The target is a CdiI immunity protein domain-containing protein from an unclassified Devosia, possibly just one domain of it.

Target sequence: MIQSRAPKIFYKFADNVRDATPNYDSSNEEMILWGLSKFYGSNRQAELLELATCLRQMLGGQFTDEELNRFYTASDANIKYSDPSLLRAFLDDAVVIVERELT

Starting binder sequence: SIAERALEKLRELAERYPGAPEGFLRAALTAIRAAERLEERGKRRALERLADHVNFIREEIEEFGDVDEDILEFLRRYAEYLRNQ

This is the structural model for those sequences.
Amino acid sequence: MIQSRAPKIFYKFADNVRDATPNYDSSNEEMILWGLSKFYGSNRQAELLELATCLRQMLGGQFTDEELNRFYTASDANIKYSDPSLLRAFLDDAVVIVERELT
Amino acid sequence: SIAERALEKLRELAERYPGAPEGFLRAALTAIRAAERLEERGKRRALERLADHVNFIREEIEEFGDVDEDILEFLRRYAEYLRNQ
Repeated sequence: MIQSRAPKIFYKFADNVRDATPNYDSSNEEMILWGLSKFYGSNRQAELLELATCLRQMLGGQFTDEELNRFYTASDANIKYSDPSLLRAFLDDAVVIVERELT
Repeated sequence: SIAERALEKLRELAERYPGAPEGFLRAALTAIRAAERLEERGKRRALERLADHVNFIREEIEEFGDVDEDILEFLRRYAEYLRNQ
């Protein structure tokens, strides 16, 4: 019933964001834009649409902050948010920016 | 600003050259938007690393071989601009 993993596109996005330079004091928008710039190639727009769909479903009210944080920190992740609400805020910003990138 | 002119130019070129390498051009536009935000906040080290990423995208476009030389030259000059901030 409760999904233990998010779709692959979410983890691709998360990996891209973590590869963005963590040694600078970046806003959510800066990190998200940089991460989205790593979606390139002929299927970029399709992948961004898939990502936007995924993010809206994850943010649709069926998951707690802790559950969303667990998706982000699944087996391939090395970083945890100390405050799970920070991840939800980041993802809220991400869906806005991804949809803007599709227009 | 230079970034605003860059976005306008790349948007024009992407519309004239639909298909491959459209994804790389759109990724470059996204990188430029990230650069605008970083520049507003004076994030010099981040701009240097983003310049590396812009050059990576330019190299991928160049290997694809299906993009106007004006685009390649613009991206090269923009990356140089970012490094000198």

Every structure and binding outcome here is a computed prediction, not a measurement.

The binder's loop residue Lys43 rests against the target's Asp25 and hydrogen-bonds to its backbone. Does glutamate in place of Lys43 favour binding or disfavour it?

Result: It is predicted to disfavour it strongly. No reliable bound arrangement emerges, probably because the mutation puts a negative charge beside the target's acidic Asp25.

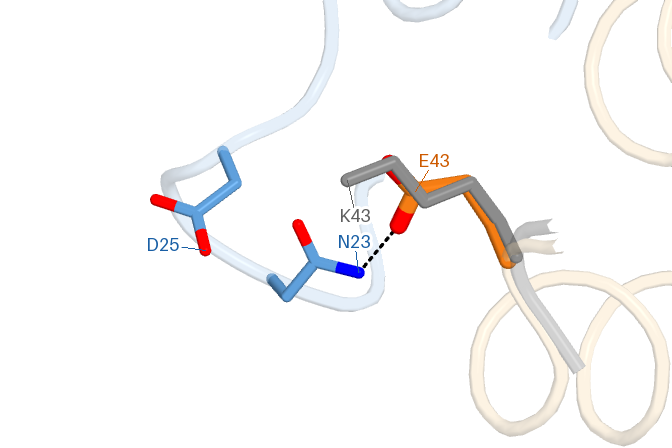
Glutamate in place of binder Lys43, near target Asn23 and Asp25, with the old side chain gray, the new one orange and target residues blue. Here and below, any dashes link polar atoms that lie close in one sampled model; the text counts only contacts that most of the models share.

In the binder's second helix, Arg41 forms salt bridges with target Asp25 and Glu30; in its third, Arg49 lies against target Trp34. Could you say whether leucine in place of both arginines is a favourable change?

Result: No, it is predicted to be highly unfavourable, with no convincing complex. Leucine cannot form salt bridges, which makes position 41 a suspect, but the two mutations are not separated.

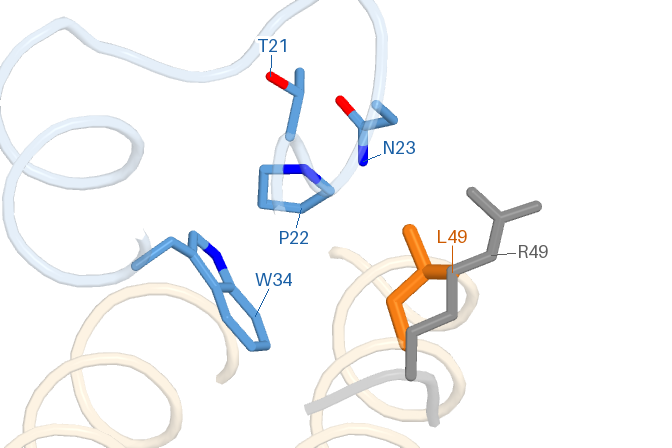
Leucine in place of binder Arg49, with target Thr21, Pro22, Asn23 and Trp34.

Binder Gly23 grazes target Phe39, Tyr40, Gly41 and Arg44, while binder Ala46 sits against target Trp34. With threonine in place of Gly23 and valine in place of Ala46, does the binder become less sticky?

Result: Yes, far less sticky in the prediction, which finds no dependable placement. Both replacements are larger and branch close to the backbone, so either might crowd the interface.

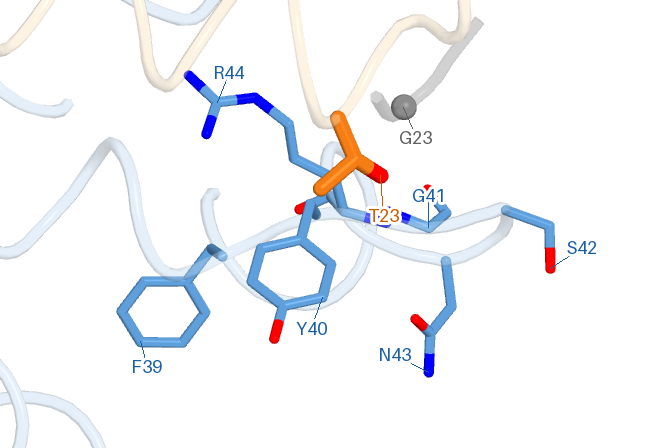
Threonine in place of binder Gly23, overlaid on the earlier design's pose, with target residues Phe39 through Arg44.

Glu48, in the binder's third helix, has no lasting contact with the target. Does arginine in place of Glu48 help binding or hinder it?

Result: It is predicted to help, and this variant becomes the running best. The arginine makes no lasting contact either, so contacts do not explain the gain. A more positive binder may suit the acidic patch around target Asp25, Glu29 and Glu30.

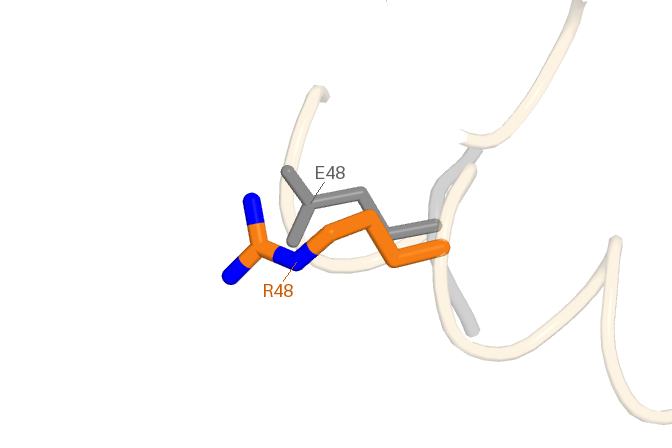
Arginine in place of binder Glu48, with no target residue near enough to draw.

Neither Leu29, in the binder's second helix, nor Ile61, in its third, steadily touches the target. Would alanine in place of Leu29, together with leucine in place of Ile61, be favourable?

Result: Yes, predicted binding improves, and both mutations join Arg48 in the running best. Neither new residue engages the target, but binder His53 gains packing against target Ser37, while binder Arg33 loses it against target Leu33. The helices may settle differently, though neither mutation can be credited alone.

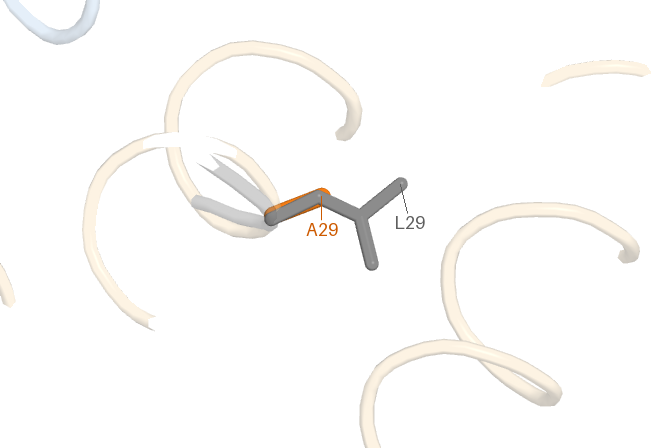
Alanine in place of binder Leu29, with no target residue within drawing range.

In the binder's second helix, Ala20 brushes target Gly41 and Ser42, and Ala34 rests on target Leu33. Does a variant with glycine in place of Ala20 and isoleucine in place of Ala34 lose stickiness?

Result: Yes, the predicted loss is large. Ile34 reaches both Leu33 and Trp34 on the target, but binder Leu38 loses its packing on target Glu30, and binder Ala46 on target Trp34. Isoleucine may wedge the surfaces apart, or glycine may loosen the helix.

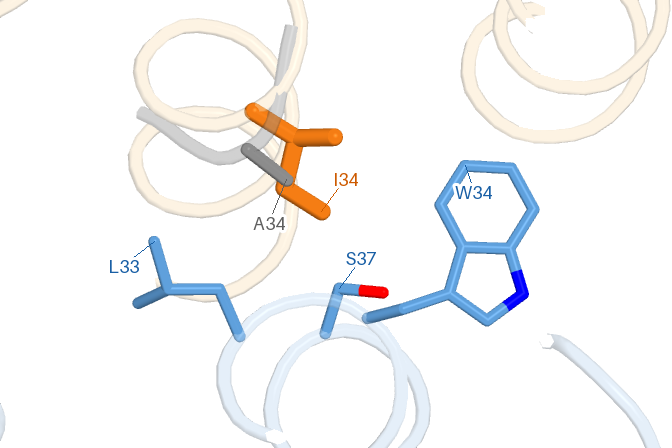
Isoleucine in place of binder Ala34, with target Leu33, Trp34 and Ser37.

Glu22, in the binder's second helix, only skims target Gln45. Does aspartate in place of Glu22 favour binding or disfavour it?

Result: The prediction is that it disfavours it. The shorter side chain keeps the charge and has no lasting target contact. So small a change in contacts does not account for the decline.

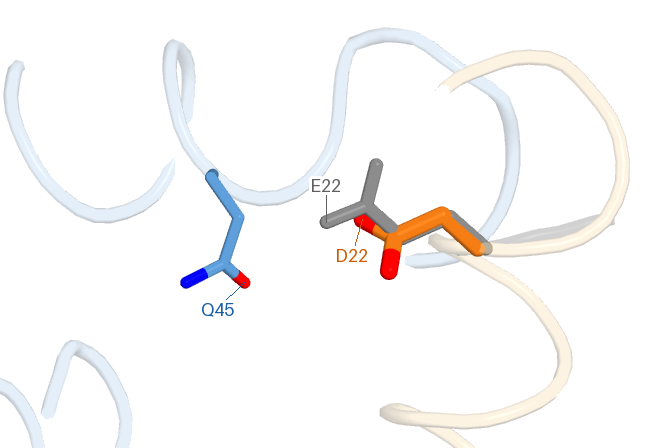
Aspartate in place of binder Glu22, with target Gln45.

The running best still has Glu22 and its light touch on target Gln45. Could you say whether glycine in place of Glu22 is favourable?

Result: It is predicted to be neutral, and the glutamate stays. Glycine also gives up the touch on target Gln45, while binder Ala20 gains packing on target Gly41. That touch therefore seems dispensable, and aspartate's cost may come from holding a negative charge nearer the backbone.

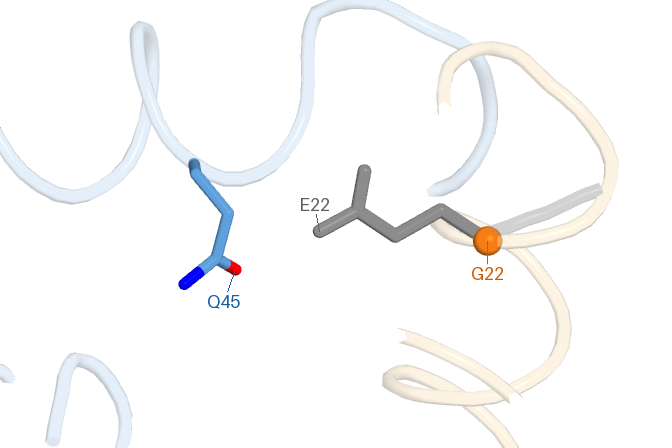
Glycine in place of binder Glu22, with target Gln45.

Leu38, in the binder's second helix, nestles against target Glu30 and Trp34. With lysine in place of Leu38, does the binder become less sticky?

Result: Yes, much less by prediction, and no trustworthy complex forms. Although lysine could in principle pair with target Glu30, the site probably needs leucine's nonpolar surface against the tryptophan ring.

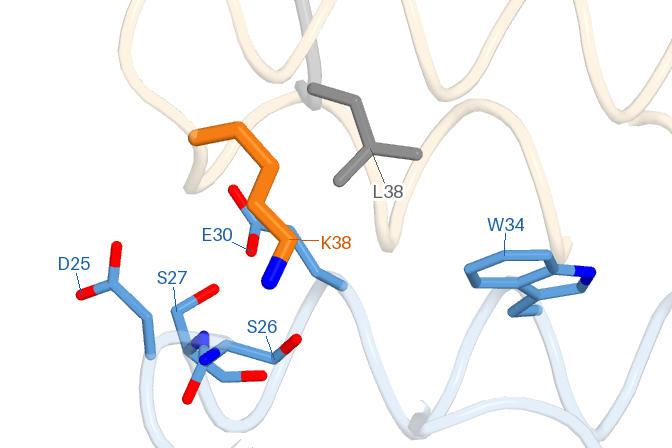
Lysine in place of binder Leu38, overlaid on the earlier design's pose, with target Asp25, Ser26, Ser27, Glu30 and Trp34.

Binder Ala27 sits against target Tyr40. Binder Arg49 lies on target Trp34 and now hydrogen-bonds to the backbone of target Asp19. Does serine in place of Ala27, with glutamate in place of Arg49, help or hinder?

Result: Neither, the prediction suggests, so the running best stands. Ser27 keeps the contact with target Tyr40 and adds hydrogen bonds to target Arg44 and the backbones of Ser37 and Phe39. Glu49 loses the backbone bond but lies against target Pro22 and Trp34, and binder Phe24 leaves target Gly41. Gains and losses may cancel.

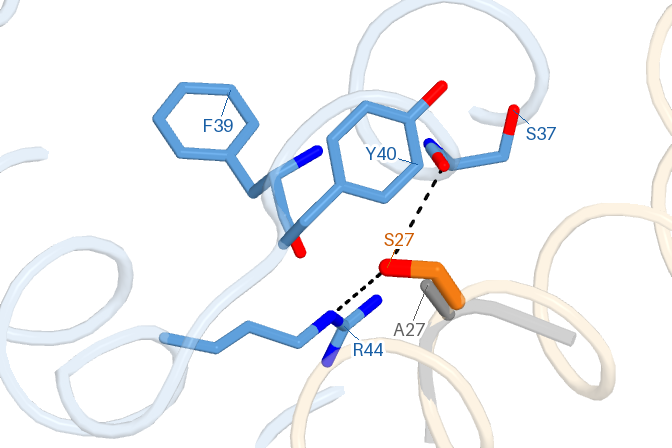
Serine in place of binder Ala27, with target Ser37, Phe39, Tyr40 and Arg44.

Arg33, in the binder's second helix, forms a salt bridge with target Glu101. Is histidine in place of Arg33 a favourable change?

Result: No, it is predicted to be unfavourable. Histidine settles against target Leu33 and the salt bridge disappears. Being shorter and mostly uncharged, it is probably a poor partner for the glutamate.

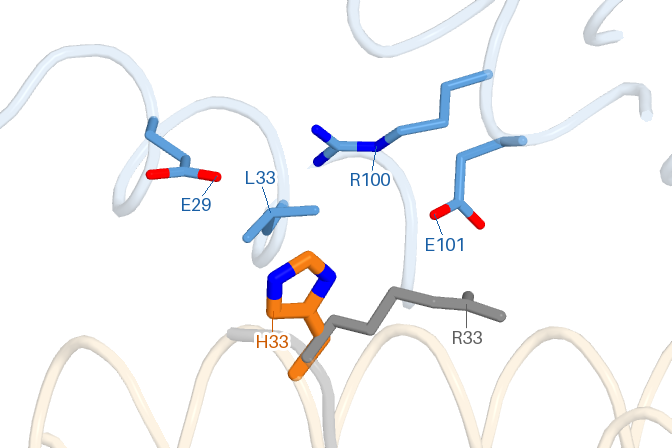
Histidine in place of binder Arg33, with target Glu29, Leu33, Arg100 and Glu101.

Binder Arg26 lies along target Arg44 and Gln45, while binder Arg41 bridges target Asp25 and Glu30. With histidine in place of Arg26 and glutamine in place of Arg41, does stickiness fall?

Result: Yes, predicted stickiness falls sharply. His26 retains only target Arg44, and Gln41 only a hydrogen bond to target Glu30. Binder Ala46 also loses target Trp34, and binder His53 a hydrogen bond to target Ser37. The missing salt bridges are again a plausible cause, though position 41 never changes alone.

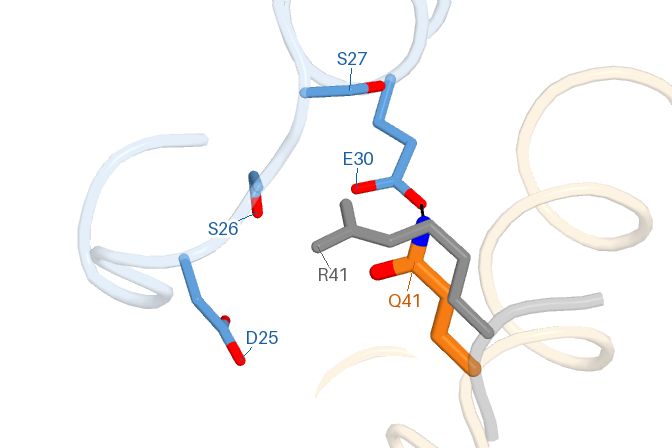
Glutamine in place of binder Arg41, with target Asp25, Ser26, Ser27 and Glu30.

Arg45, in the binder's third helix, makes no persistent target contact. Does tryptophan in place of Arg45 favour binding or disfavour it?

Result: Neither, it seems: predicted binding is about the same, and the arginine stays. The ring does reach target Pro22, but this peripheral contact apparently adds little.

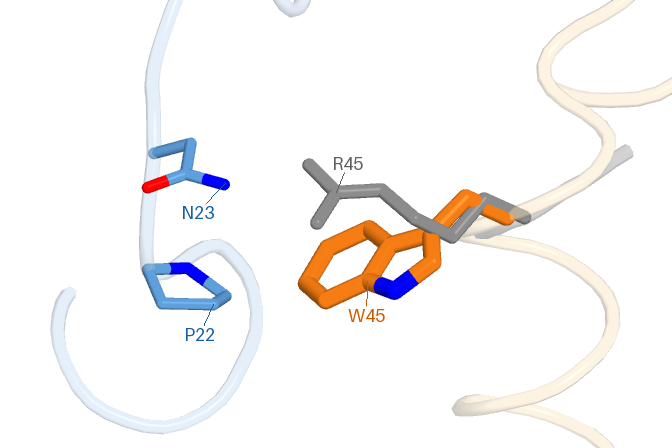
Tryptophan in place of binder Arg45, with target Pro22 and Asn23.

Binder Ala27 rests on target Tyr40, and binder Arg33 pairs with target Glu101. Would glutamine in place of Ala27, plus tyrosine in place of Arg33, be favourable?

Result: No, the prediction is strongly unfavourable and yields no credible complex. Tyrosine cannot keep the salt bridge, and glutamine may overfill a space that accommodates alanine or serine. Their shares of the loss are unknown.

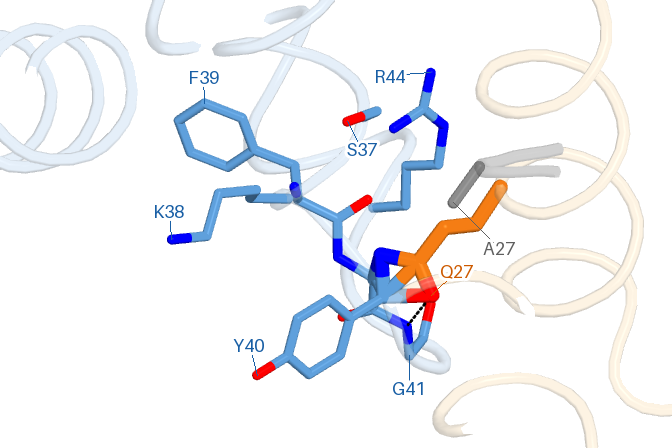
Glutamine in place of binder Ala27, with target Ser37 through Gly41 and Arg44.

In the running best, Lys43 holds target Asp25 through both a backbone hydrogen bond and a salt bridge, while binder Arg45 has no steady partner. With asparagine in place of Lys43 and tyrosine in place of Arg45, is the binder less sticky?

Result: Yes, it is predicted to be less sticky. Asn43 merely brushes target Asn23, Asp25 and Ser26, and Tyr45 just reaches target Asn23. Since position 45 tolerates tryptophan, losing the lysine is the likelier cause.

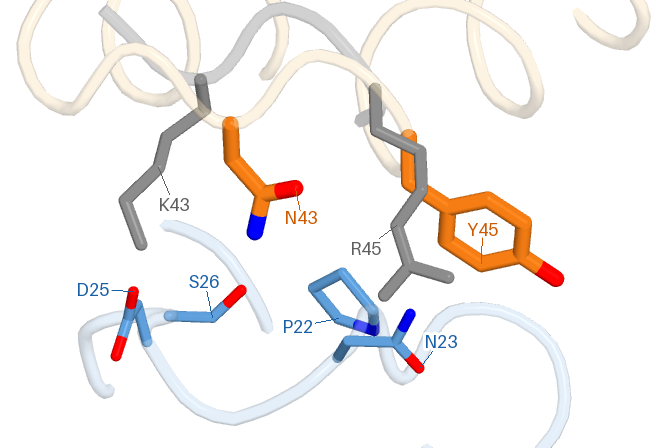
Asparagine and tyrosine in place of binder Lys43 and Arg45, with target Pro22, Asn23, Asp25 and Ser26.

Ala31, in the binder's second helix, lightly touches target Ser37. Does lysine in place of Ala31 help binding or hinder it?

Result: It is predicted to hinder it severely, leaving no reliable bound arrangement. A long, charged side chain probably has no room against the target's helix.

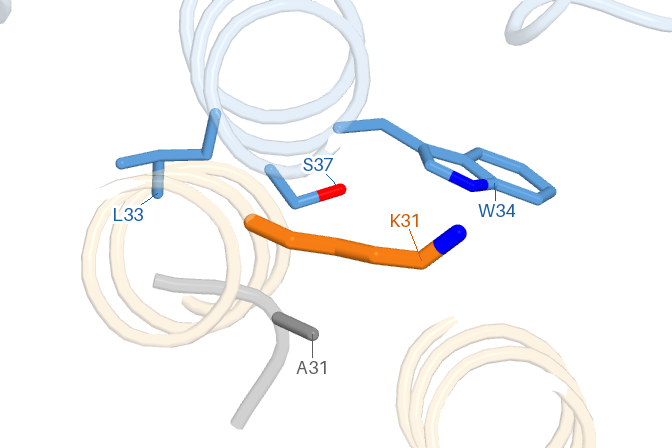
Lysine in place of binder Ala31, overlaid on the earlier design's pose, with target Leu33, Trp34 and Ser37.

The best design overall carries alanine in place of Leu29, arginine in place of Glu48 and leucine in place of Ile61. Its modelled interface is confident, and its predicted binding is far better than the starting binder's.

Final binder sequence: SIAERALEKLRELAERYPGAPEGFLRAAATAIRAAERLEERGKRRALRRLADHVNFIREELEEFGDVDEDILEFLRRYAEYLRNQ

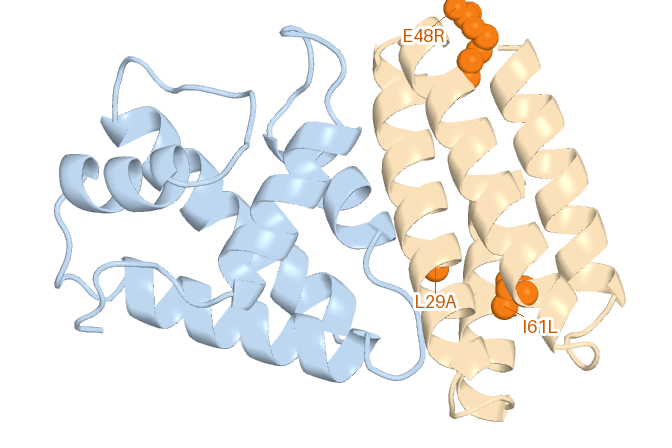
The whole final complex, with the target pale blue, the binder pale orange and the side chains that differ from the start as orange spheres.

What, then, does this target want? The predictions favour long, positive binder side chains facing its acids: Arg41 and Lys43 at target Asp25, Arg41 also at Glu30, and Arg33 at Glu101. They favour nonpolar cover for target Trp34, supplied by binder Leu38 along with Ala46 and Leu50. Small residues appear to suit binder position 31 and, judging from paired mutations, positions 23, 27, 34 and 46.

The modelled interface also rests on binder residues that are never varied: Phe24 and Phe56 against target Tyr40, Thr30 hydrogen-bonded to target Arg44 and Glu101, Arg37 paired with target Glu29, and His53 bonded to target Ser37.

The predictions argue against an acid beside target Asp25, lysine at binder positions 31 or 38, aspartate at 22, and giving up the salt bridges. Added contacts alone bring no assured benefit. The predicted gains come from positions without steady target contact, with the main interface residues left in place.